Interviewer: How does a small binder grip a mostly helical surface that mixes greasy side chains with charged and polar ones? That is the problem posed by this site on 2-hydroxy-3-oxopropionate reductase from Pseudomonadota.

The target sequence is: MAVDRISPPAPAGFVGLGVMGAAMAANVVKAGFALAVSNRSRGKSEALEAAGARWATTPAEAARGASVIGLCLPDTPDVEAVLFGPGGVAEGVAPGAVVIDFSTIAAAPAAGFARRLLEERGAHLLDSPVSGGPAGARDGTLTCMIGGDAGAFEAARPFLEAVGKTLTHLGPPGAGQVCKSANQLMVAATMQAVAEALALGRKAGLDPDLMRQALLGGSARSFVMENHAKRIIERTFQPGFRAELMRKDTRLSLAAMRDHGVFAPATAMAAQMMEALVNSGRGGLDSSSLGALVAELSGLKE

Our 71-residue minibinder starts as: GLSFKQFFFLHMSEGFGKYNPNLSEVSKDIKEALEKNDDALKVAKEVIEKYKDKLNETQITSLEQFALYVS

Predicted structure:
């Protein structure tokens, strides 16, 4: 039997209209879903309303009557409040509805929220943290790393396809957040290694871009060496991805390591480097500004 | 002086301490305790307990990981 898919013009909700969330919601409207949107302030919904979305005064109202509801929120406490707090999604959601949390949050809480929503309301929660940034959100080309019920994933596939191009169902609730935590550990640890390599090259009098090109030719190749190293060399640190957000993500990665009993000194190191980066006043800069911090700590000048 | 394990553990605490004030704050105690006791796990537990009201969970977990790494 084919899984009944939630296809346009199905009623849908979306809660959280930051830069990422507003862009995702716009693509959901464009895909033809009958979308209700909710946010702490209405000002961010104007373009969505002009495109045909309905304003909902609470997350519960955005969820009421919806077959599928997306969330995009800053952190674990925000997701908990939107799901289960007064006026939350759980008050409006119907049995069989699918909630998709695109937020990056702690994996154990994500699993717990899915269990609670199913037990209390008969609704499924998919954790689906994303990669691709604001550009991916605008273009509908995000990578979605998904945990949760396999049937709920297949039912929600048309909604997910409105915002993402690569959809990977990784396992039970929380599995998406575990995958995102591994992703962020690897990016942050690689960023640190690249920062140190560039500082070494500068101390030794090497041309930084020539060294970078040489390293890209072998097993030191990485997206970070290709792209972020250029930003470090050129000192172009307008975000990208803010250092304060990478600090949040490395905190989540380290918590996941502890929760699963993983021996993770590299994650601990990456987490401490991100703390130092933010405390150095660079929290509003791109995470590649770690290269500037490492250079400073190495006694290098501009 | 300090053994390699003690040096590596202390370096990890001090090297980034300029912008990690809670780790910087505990580094003196770590150095002094390691001169008396080369069990990094025991030293980490003692320092974590002493500073528990100033350390957040990320800092505690990091100290535990660093101590494990040099053990």
């Amino acid at each position: 039997m084919a899984v009944d898919r939630i296809s346009p013009p199905a009623p849908a909700g979306f809660v959280g209209l930051g830069v990422m969330g507003a862009a995702m919601a716009a693509n959901v409207v464009k895909a033809g879903f009958a979308l209700a949107v909710s946010n702490r302030s209405r000002g961010k919904s104007e373009a969505l309303e002009a495109a045909g979305a309905r304003w909902a005064t609470t997350p519960a109202e955005a969820a009421r009557g919806a077959s599928v509801i997306g969330l995009c929120l800053p952190d674990t406490p925000d997701v908990e409040a939107v799901l289960f707090g007064p006026g939350g999604v759980a008050e409006g959601v119907a049995p069989g509805a699918v909630v998709i949390d695109f937020s990056t949050i702690a994996a154990a809480p994500a699993a717990g929220f899915a269990r609670r929503l199913l037990e209390e309301r008969g609704a499924h929660l998919l954790d689906s943290p994303v990669s691709g940034g604001p550009a991916g959100a605008r273009d509908g080309t995000l990578t979605c790393m998904i945990g949760g019920d396999a049937g709920a994933f297949e039912a929600a596939r048309p909604f997910l396809e409105a915002v993402g191009k690569t959809l990977t169902h990784l396992g039970p609730p929380g599995a998406g957040q575990v995958c995102k935590s591994a992703n962020q550990l690897m990016v942050a640890a690689t960023m640190q290694a690249v920062a140190e390599a560039l500082a070494l090259g500068r101390k030794a009098g090497l041309d930084p871009d020539l060294m970078r090109q040489a390293l890209l030719g072998g097993s030191a190749r990485s997206f970070v060496m290709e792209n972020h190293a250029k930003r470090i060399i050129e000192r172009t640190f307008q975000p990208g991805f803010r250092a304060e957000l990478m600090r949040k993500d490395t905190r989540l990665s380290l918590a996941a390591m502890r929760d699963h009993g993983v021996f993770a000194p590299a994650t601990a190191m990456a987490a401490q480097m991100m703390e130092a980066l933010v405390n150095s006043g660079r929290g509003g800069l791109d995470s590649s500004s770690l290269g500037a911090l490492v250079a400073e700590l190495s006694g290098l000048k501009e | 002086g300090l053994s390699f394990k003690q040096f590596f553990f202390l370096h990890m605490s001090e090297g980034f301490g300029k912008y990690n004030p809670n780790l910087s704050e505990v580094s003196k105690d770590i150095k002094e305790a390691l001169e008396k006791n080369d069990d990094a796990l025991k030293v980490a537990k003692e320092v974590i307990e002493k500073y528990k009201d100033k350390l957040n969970e990320t800092q505690i977990t990091s100290l535990e990981q660093f101590a494990l790494y040099v053990s």

Designer: It has to cover the nonpolar patches while leaving polar groups with partners or water. Every structure and binding outcome here is a computer prediction, not a measurement. Each design mutates the parent sequence, meaning the best binder so far. The starting one has no reliable predicted placement on the target.

Interviewer: Is K18P predicted to bind better, worse or the same?

Designer: Worse. Neither version settles into a dependable pose, so contacts cannot explain it. Position 18 is in the binder's first helix, where proline would remove a backbone hydrogen bond and may distort the fold.

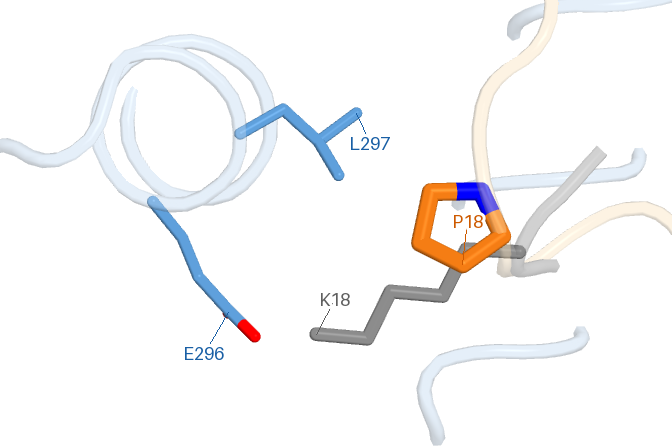
K18P near target E296 and L297, with the old side chain gray, the new one orange and target residues blue. Throughout, dashed lines are the polar contacts of just the one model drawn; a bond that most other predictions lack is treated as absent in the text.

Interviewer: Is G15V+L23F a predicted improvement?

Designer: Yes, a large one, and it becomes the parent sequence. A defined pose appears, with V15 in the binder's first helix grazing target L297, and F23 in its second helix resting against target Q272. Valine may stiffen a flexible spot, and a flat ring can lie along a glutamine, but this design cannot divide the credit.

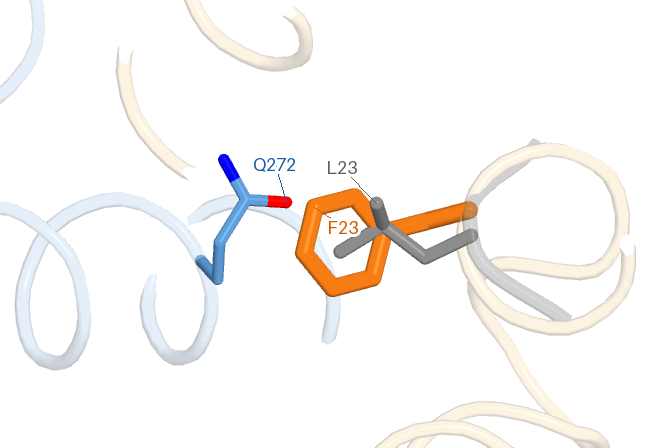
L23F beside target Q272.

Interviewer: Would N56D leave predicted binding unaffected?

Designer: No, it rises, and we keep the mutation. This binder loop residue only brushes target R251, before and after. A negative charge near arginine could help, though no salt bridge appears, so the cause is uncertain.

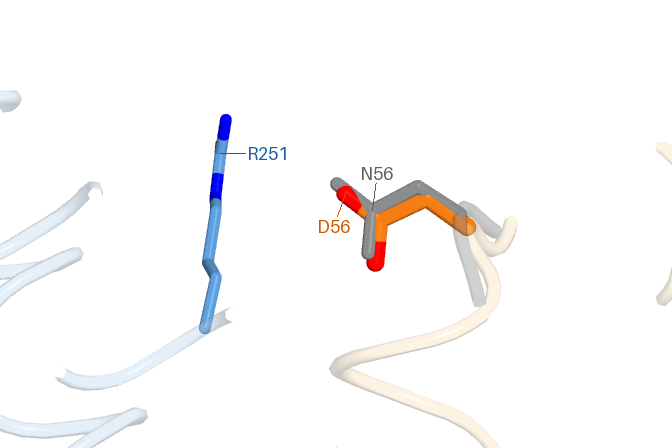
N56D beside target R251.

Interviewer: How does V15A+F23M+Q59M compare with the parent sequence?

Designer: Far worse in the prediction, with no trustworthy pose. It shrinks the valine near target L297, removes the ring against target Q272, and replaces a glutamine in the binder's fourth helix that skims the same Q272. Any of these could be responsible.

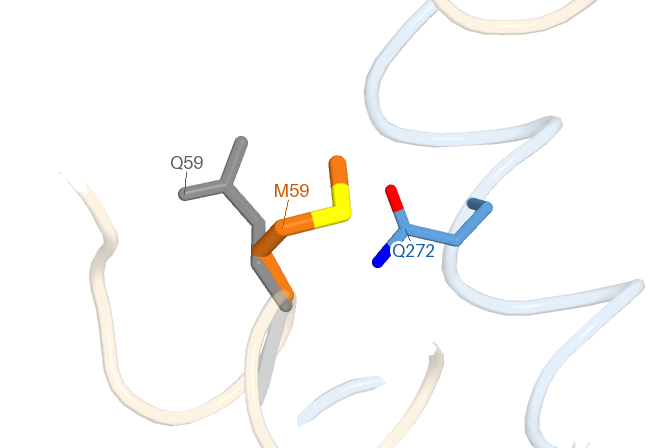
Q59M beside target Q272.

Interviewer: Does the model see M12Y as a step forward?

Designer: No, a long step backward. M12, in the binder's first helix, nestles against target M269, and with tyrosine the binder has no clear placement. I infer that this nonpolar contact suits a flexible methionine better than a rigid ring bearing a hydroxyl.

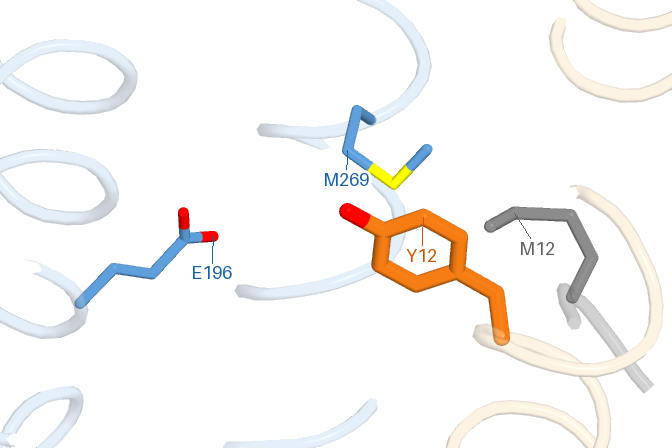
M12Y with target E196 and M269.

Interviewer: Is predicted binding unchanged by F7L+M12Y?

Designer: No, it drops sharply and the pose becomes uncertain. F7, also in the first helix, has no consistent contact with the target. Leucine there fails to make up for M12Y, which is damaging enough alone.

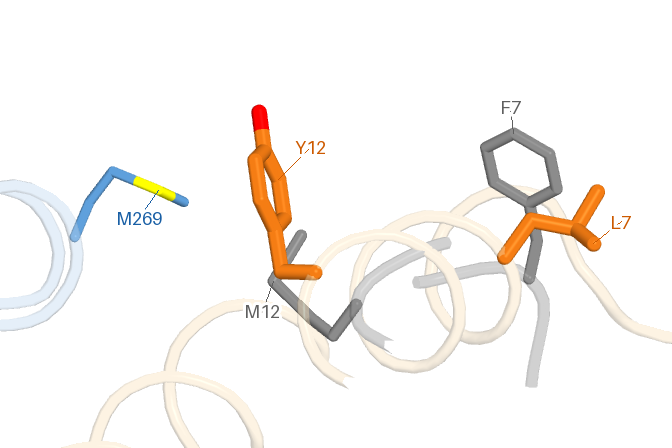
M12Y and F7L, with target M269.

Interviewer: Where does F4Y+M12Y+T58D land: better, worse or level?

Designer: Much worse, with no settled pose predicted. The binder's F4 makes no lasting target contact, while T58, in its fourth helix, lies against target R251. Since M12Y is present again, we learn little about the other mutations.

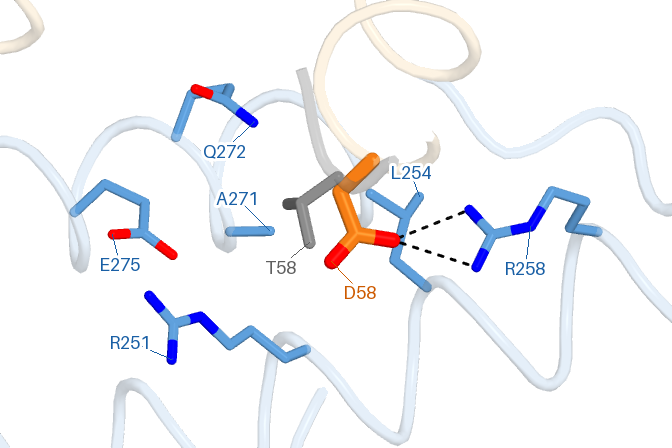
T58D among target R251, L254, R258, A271, Q272 and E275.

Interviewer: Is E57K expected to improve on the parent sequence?

Designer: No, it is a major setback. E57, in the binder's fourth helix, forms a salt bridge with target R258. Lysine puts a positive charge opposite that arginine, and the likely repulsion would explain why the pose is no longer reliable.

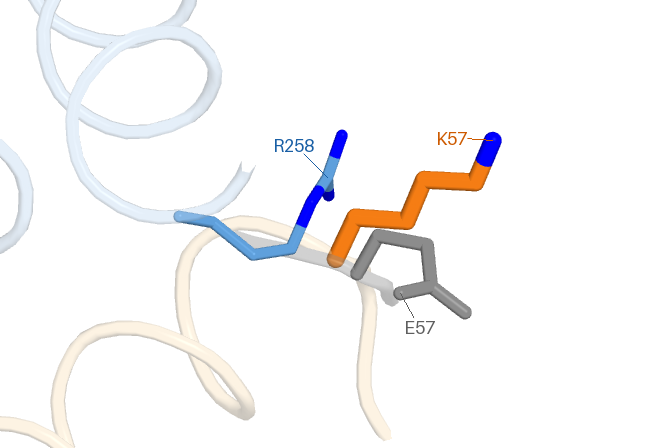
E57K overlaid on the parent sequence's pose, beside target R258.

Interviewer: Would Q59E+T61F make any difference to the prediction?

Designer: Yes, binding falls steeply and the placement is unresolved. In the parent sequence, Q59 lightly touches target Q272, and T61, in the same helix, sits against target L254 and R258. One mutation adds charge and the other bulk, and their effects cannot be separated here.

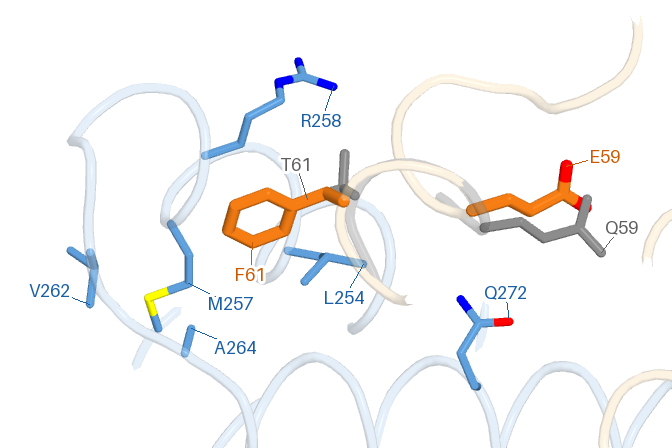
T61F and Q59E, with target L254, M257, R258, V262, A264 and Q272.

Interviewer: Is Q59F alone better, worse or the same?

Designer: Far worse, and the model finds no convincing pose. Glutamine's faint contact with target Q272 hardly explains so large a loss. Its size or neutral polarity may matter to the binder's own structure, which would also fit the designs carrying methionine and glutamate there.

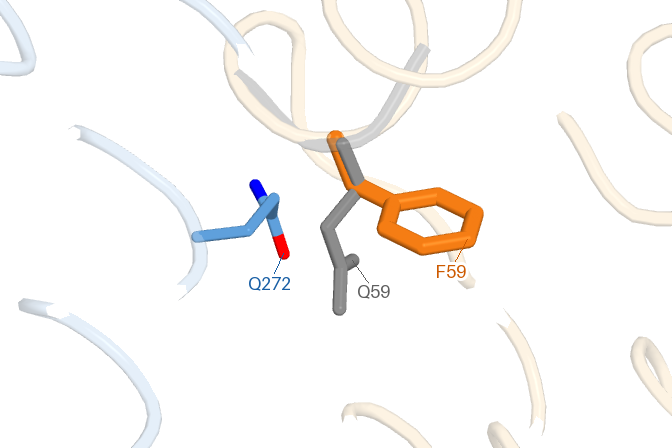
Q59F beside target Q272.

Interviewer: Does F16L count as a predicted gain?

Designer: No, a loss, though the binder stays docked. From the first helix, F16 presses on target M269, Q272, M273 and A276. Leucine loses M269 and only grazes the rest, suggesting that this largely nonpolar patch needs the ring's reach.

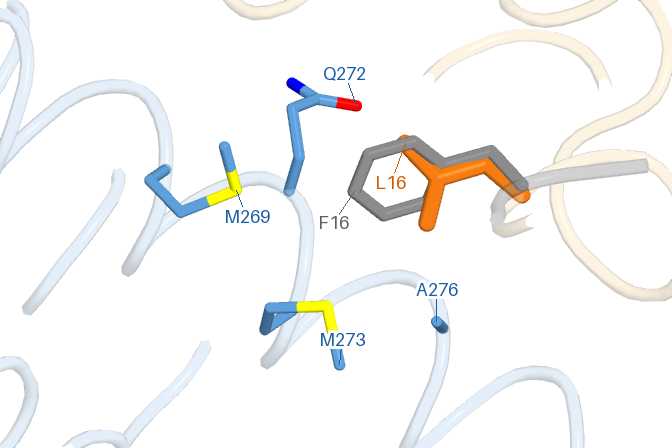
F16L with target M269, Q272, M273 and A276.

Interviewer: Would predicted binding stay level with F16I+F23D+S62V?

Designer: No, it plunges, leaving no defined pose. The rings at binder positions 16 and 23 both go. So does the hydroxyl of S62, a fourth-helix residue that fits against target A268 and Q272 and hydrogen-bonds to the latter. Each mutation alters a contact with Q272, so none can be singled out.

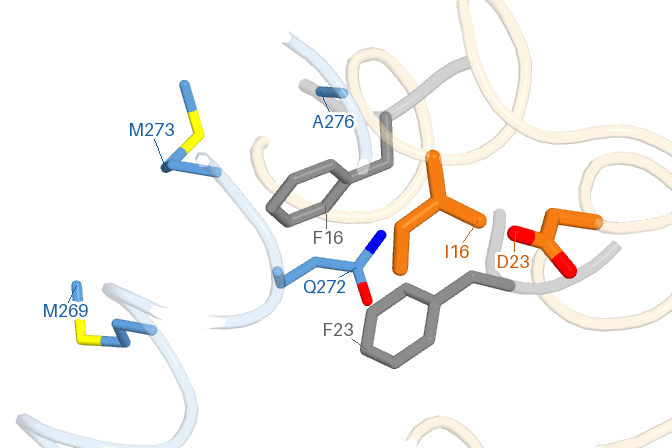
F16I and F23D, with target M269, Q272, M273 and A276.

Interviewer: How does F23L fare by itself?

Designer: Far worse, with the predicted pose dissolving. This restores the starting leucine while keeping V15 and D56, so it isolates the value of F23. Its flat ring probably covers target Q272 in a way leucine cannot, consistent with the methionine and aspartate designs.

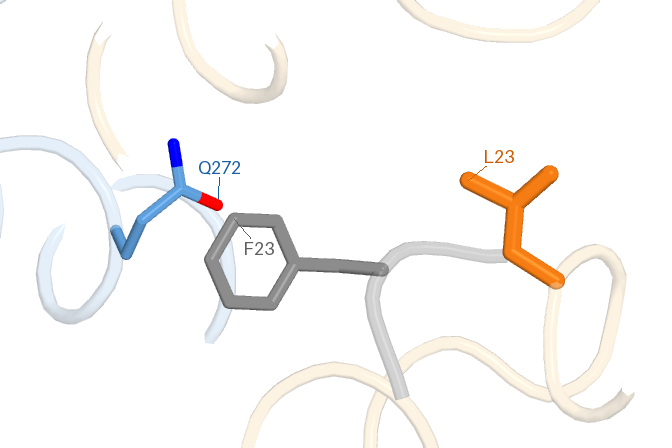
F23L overlaid on the parent sequence's pose, beside target Q272.

Interviewer: Is F23L+S62V an improvement in the model?

Designer: No, it falls far behind, again without a secure placement. Valine cannot make serine's hydrogen bond to target Q272, but F23L already causes a large loss, so the cost of S62V remains unknown.

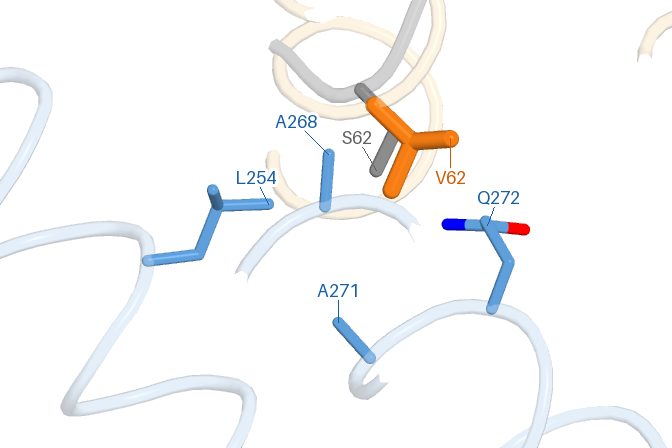
S62V overlaid on the parent sequence's pose, with target L254, A268, A271 and Q272.

Interviewer: Is Q59W+L68M neutral for predicted binding?

Designer: No, binding drops heavily and no pose holds up. L68, in the binder's fourth helix, leans on F263 in a target loop, and methionine might fit there less well. Given Q59F, I suspect the bulky tryptophan near target Q272, but neither mutation is tested alone.

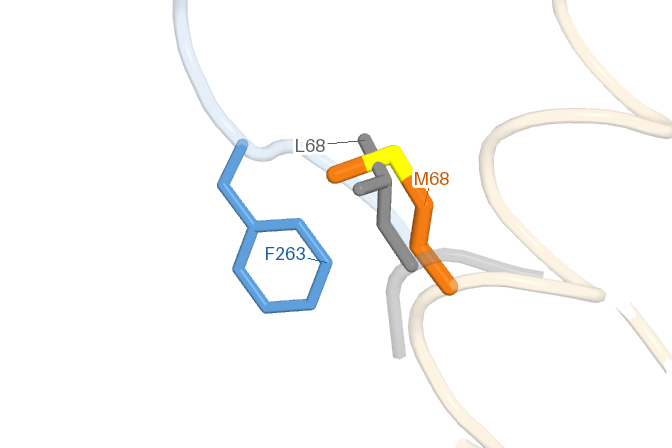
L68M beside target F263.

Interviewer: Is S27L+T58D+T61F predicted to be better, worse or the same?

Designer: Better, and it becomes the parent sequence. Position 58 moves from target R251 to rest on L254 and form a salt bridge with R258. F61 keeps threonine's contacts with target L254 and R258 and also reaches M257. Position 27, in the binder's second helix, has no regular target contact either way. The gain comes even though the binder's loop residue N20 loses hydrogen bonds to target Q272 and N279.

Charge pairing and wider nonpolar coverage plausibly outweigh that loss, but no mutation gets sole credit. T58D and T61F both appear in earlier losing designs, so a poor combination need not condemn each member.

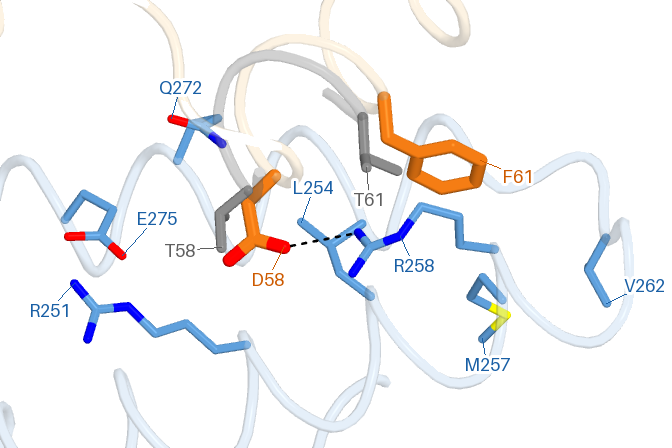
T58D and T61F, with target R251, L254, M257, R258, V262, Q272 and E275.

Interviewer: Does M12P+F61I improve the prediction?

Designer: No, it is much worse. P12 loses methionine's contact with target M269 and may bend the first helix. I61 still meets target L254 and R258 but misses M257. The binder's D58 also leaves L254 and R258 for a salt bridge with target R251, bringing it near the like charge of target E275. Either mutation could drive the decline.

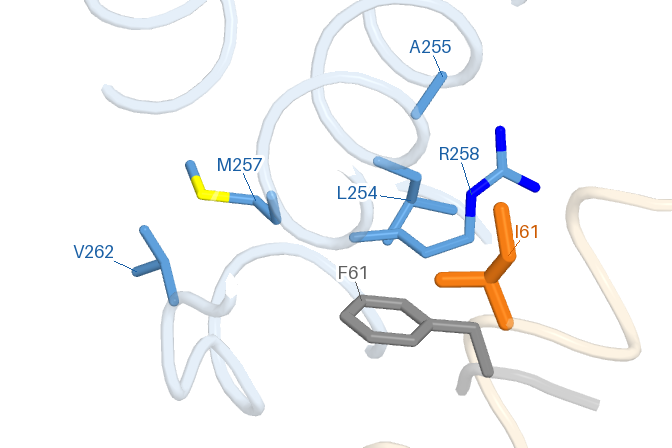
F61I with target L254, A255, M257, R258 and V262.

Interviewer: Which design is best overall?

Designer: The one carrying G15V+L23F+S27L+N56D+T58D+T61F. It has a confidently modelled interface and is predicted to bind far better than the start.

Its sequence is: GLSFKQFFFLHMSEVFGKYNPNFSEVLKDIKEALEKNDDALKVAKEVIEKYKDKLDEDQIFSLEQFALYVS

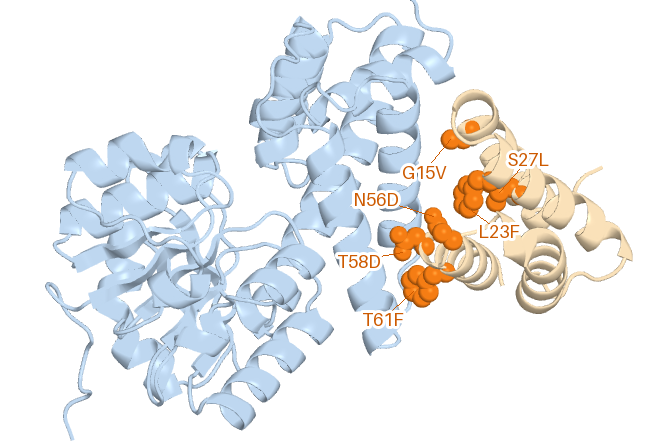
The final complex, with the target pale blue, the binder pale orange and side chains that differ from the start as orange spheres.

Interviewer: What does this target want from a binder?

Designer: The predictions favor nonpolar coverage supported by matched charges. Single mutations give the clearest evidence: flexible M12 against target M269, an aromatic F16 over target Q272, M273 and A276, another ring at 23 against Q272, and acidic E57 facing target R258. They also favor aspartate at 56 and glutamine over phenylalanine at 59, for less obvious reasons. Acidic D58 and aromatic F61 suit the target's L254, M257 and R258 patch, though their support comes from a combination.

Other modelled contacts are less well tested. The binder's K18 pairs with target E296, while Y19 hydrogen-bonds to target N279 and E296 and covers S280 and L293. Small, polar S62 hydrogen-bonds to target Q272, and Q65 to the backbone of target A264. The binder's F66, L68 and Y69 supply nonpolar surface across target F263, P265, A268 and M269.

The predictions argue against proline in the first helix, tyrosine at 12, bulky rings at 59, a positive charge facing target R258, and trading the rings at 16 or 23 for aliphatic side chains.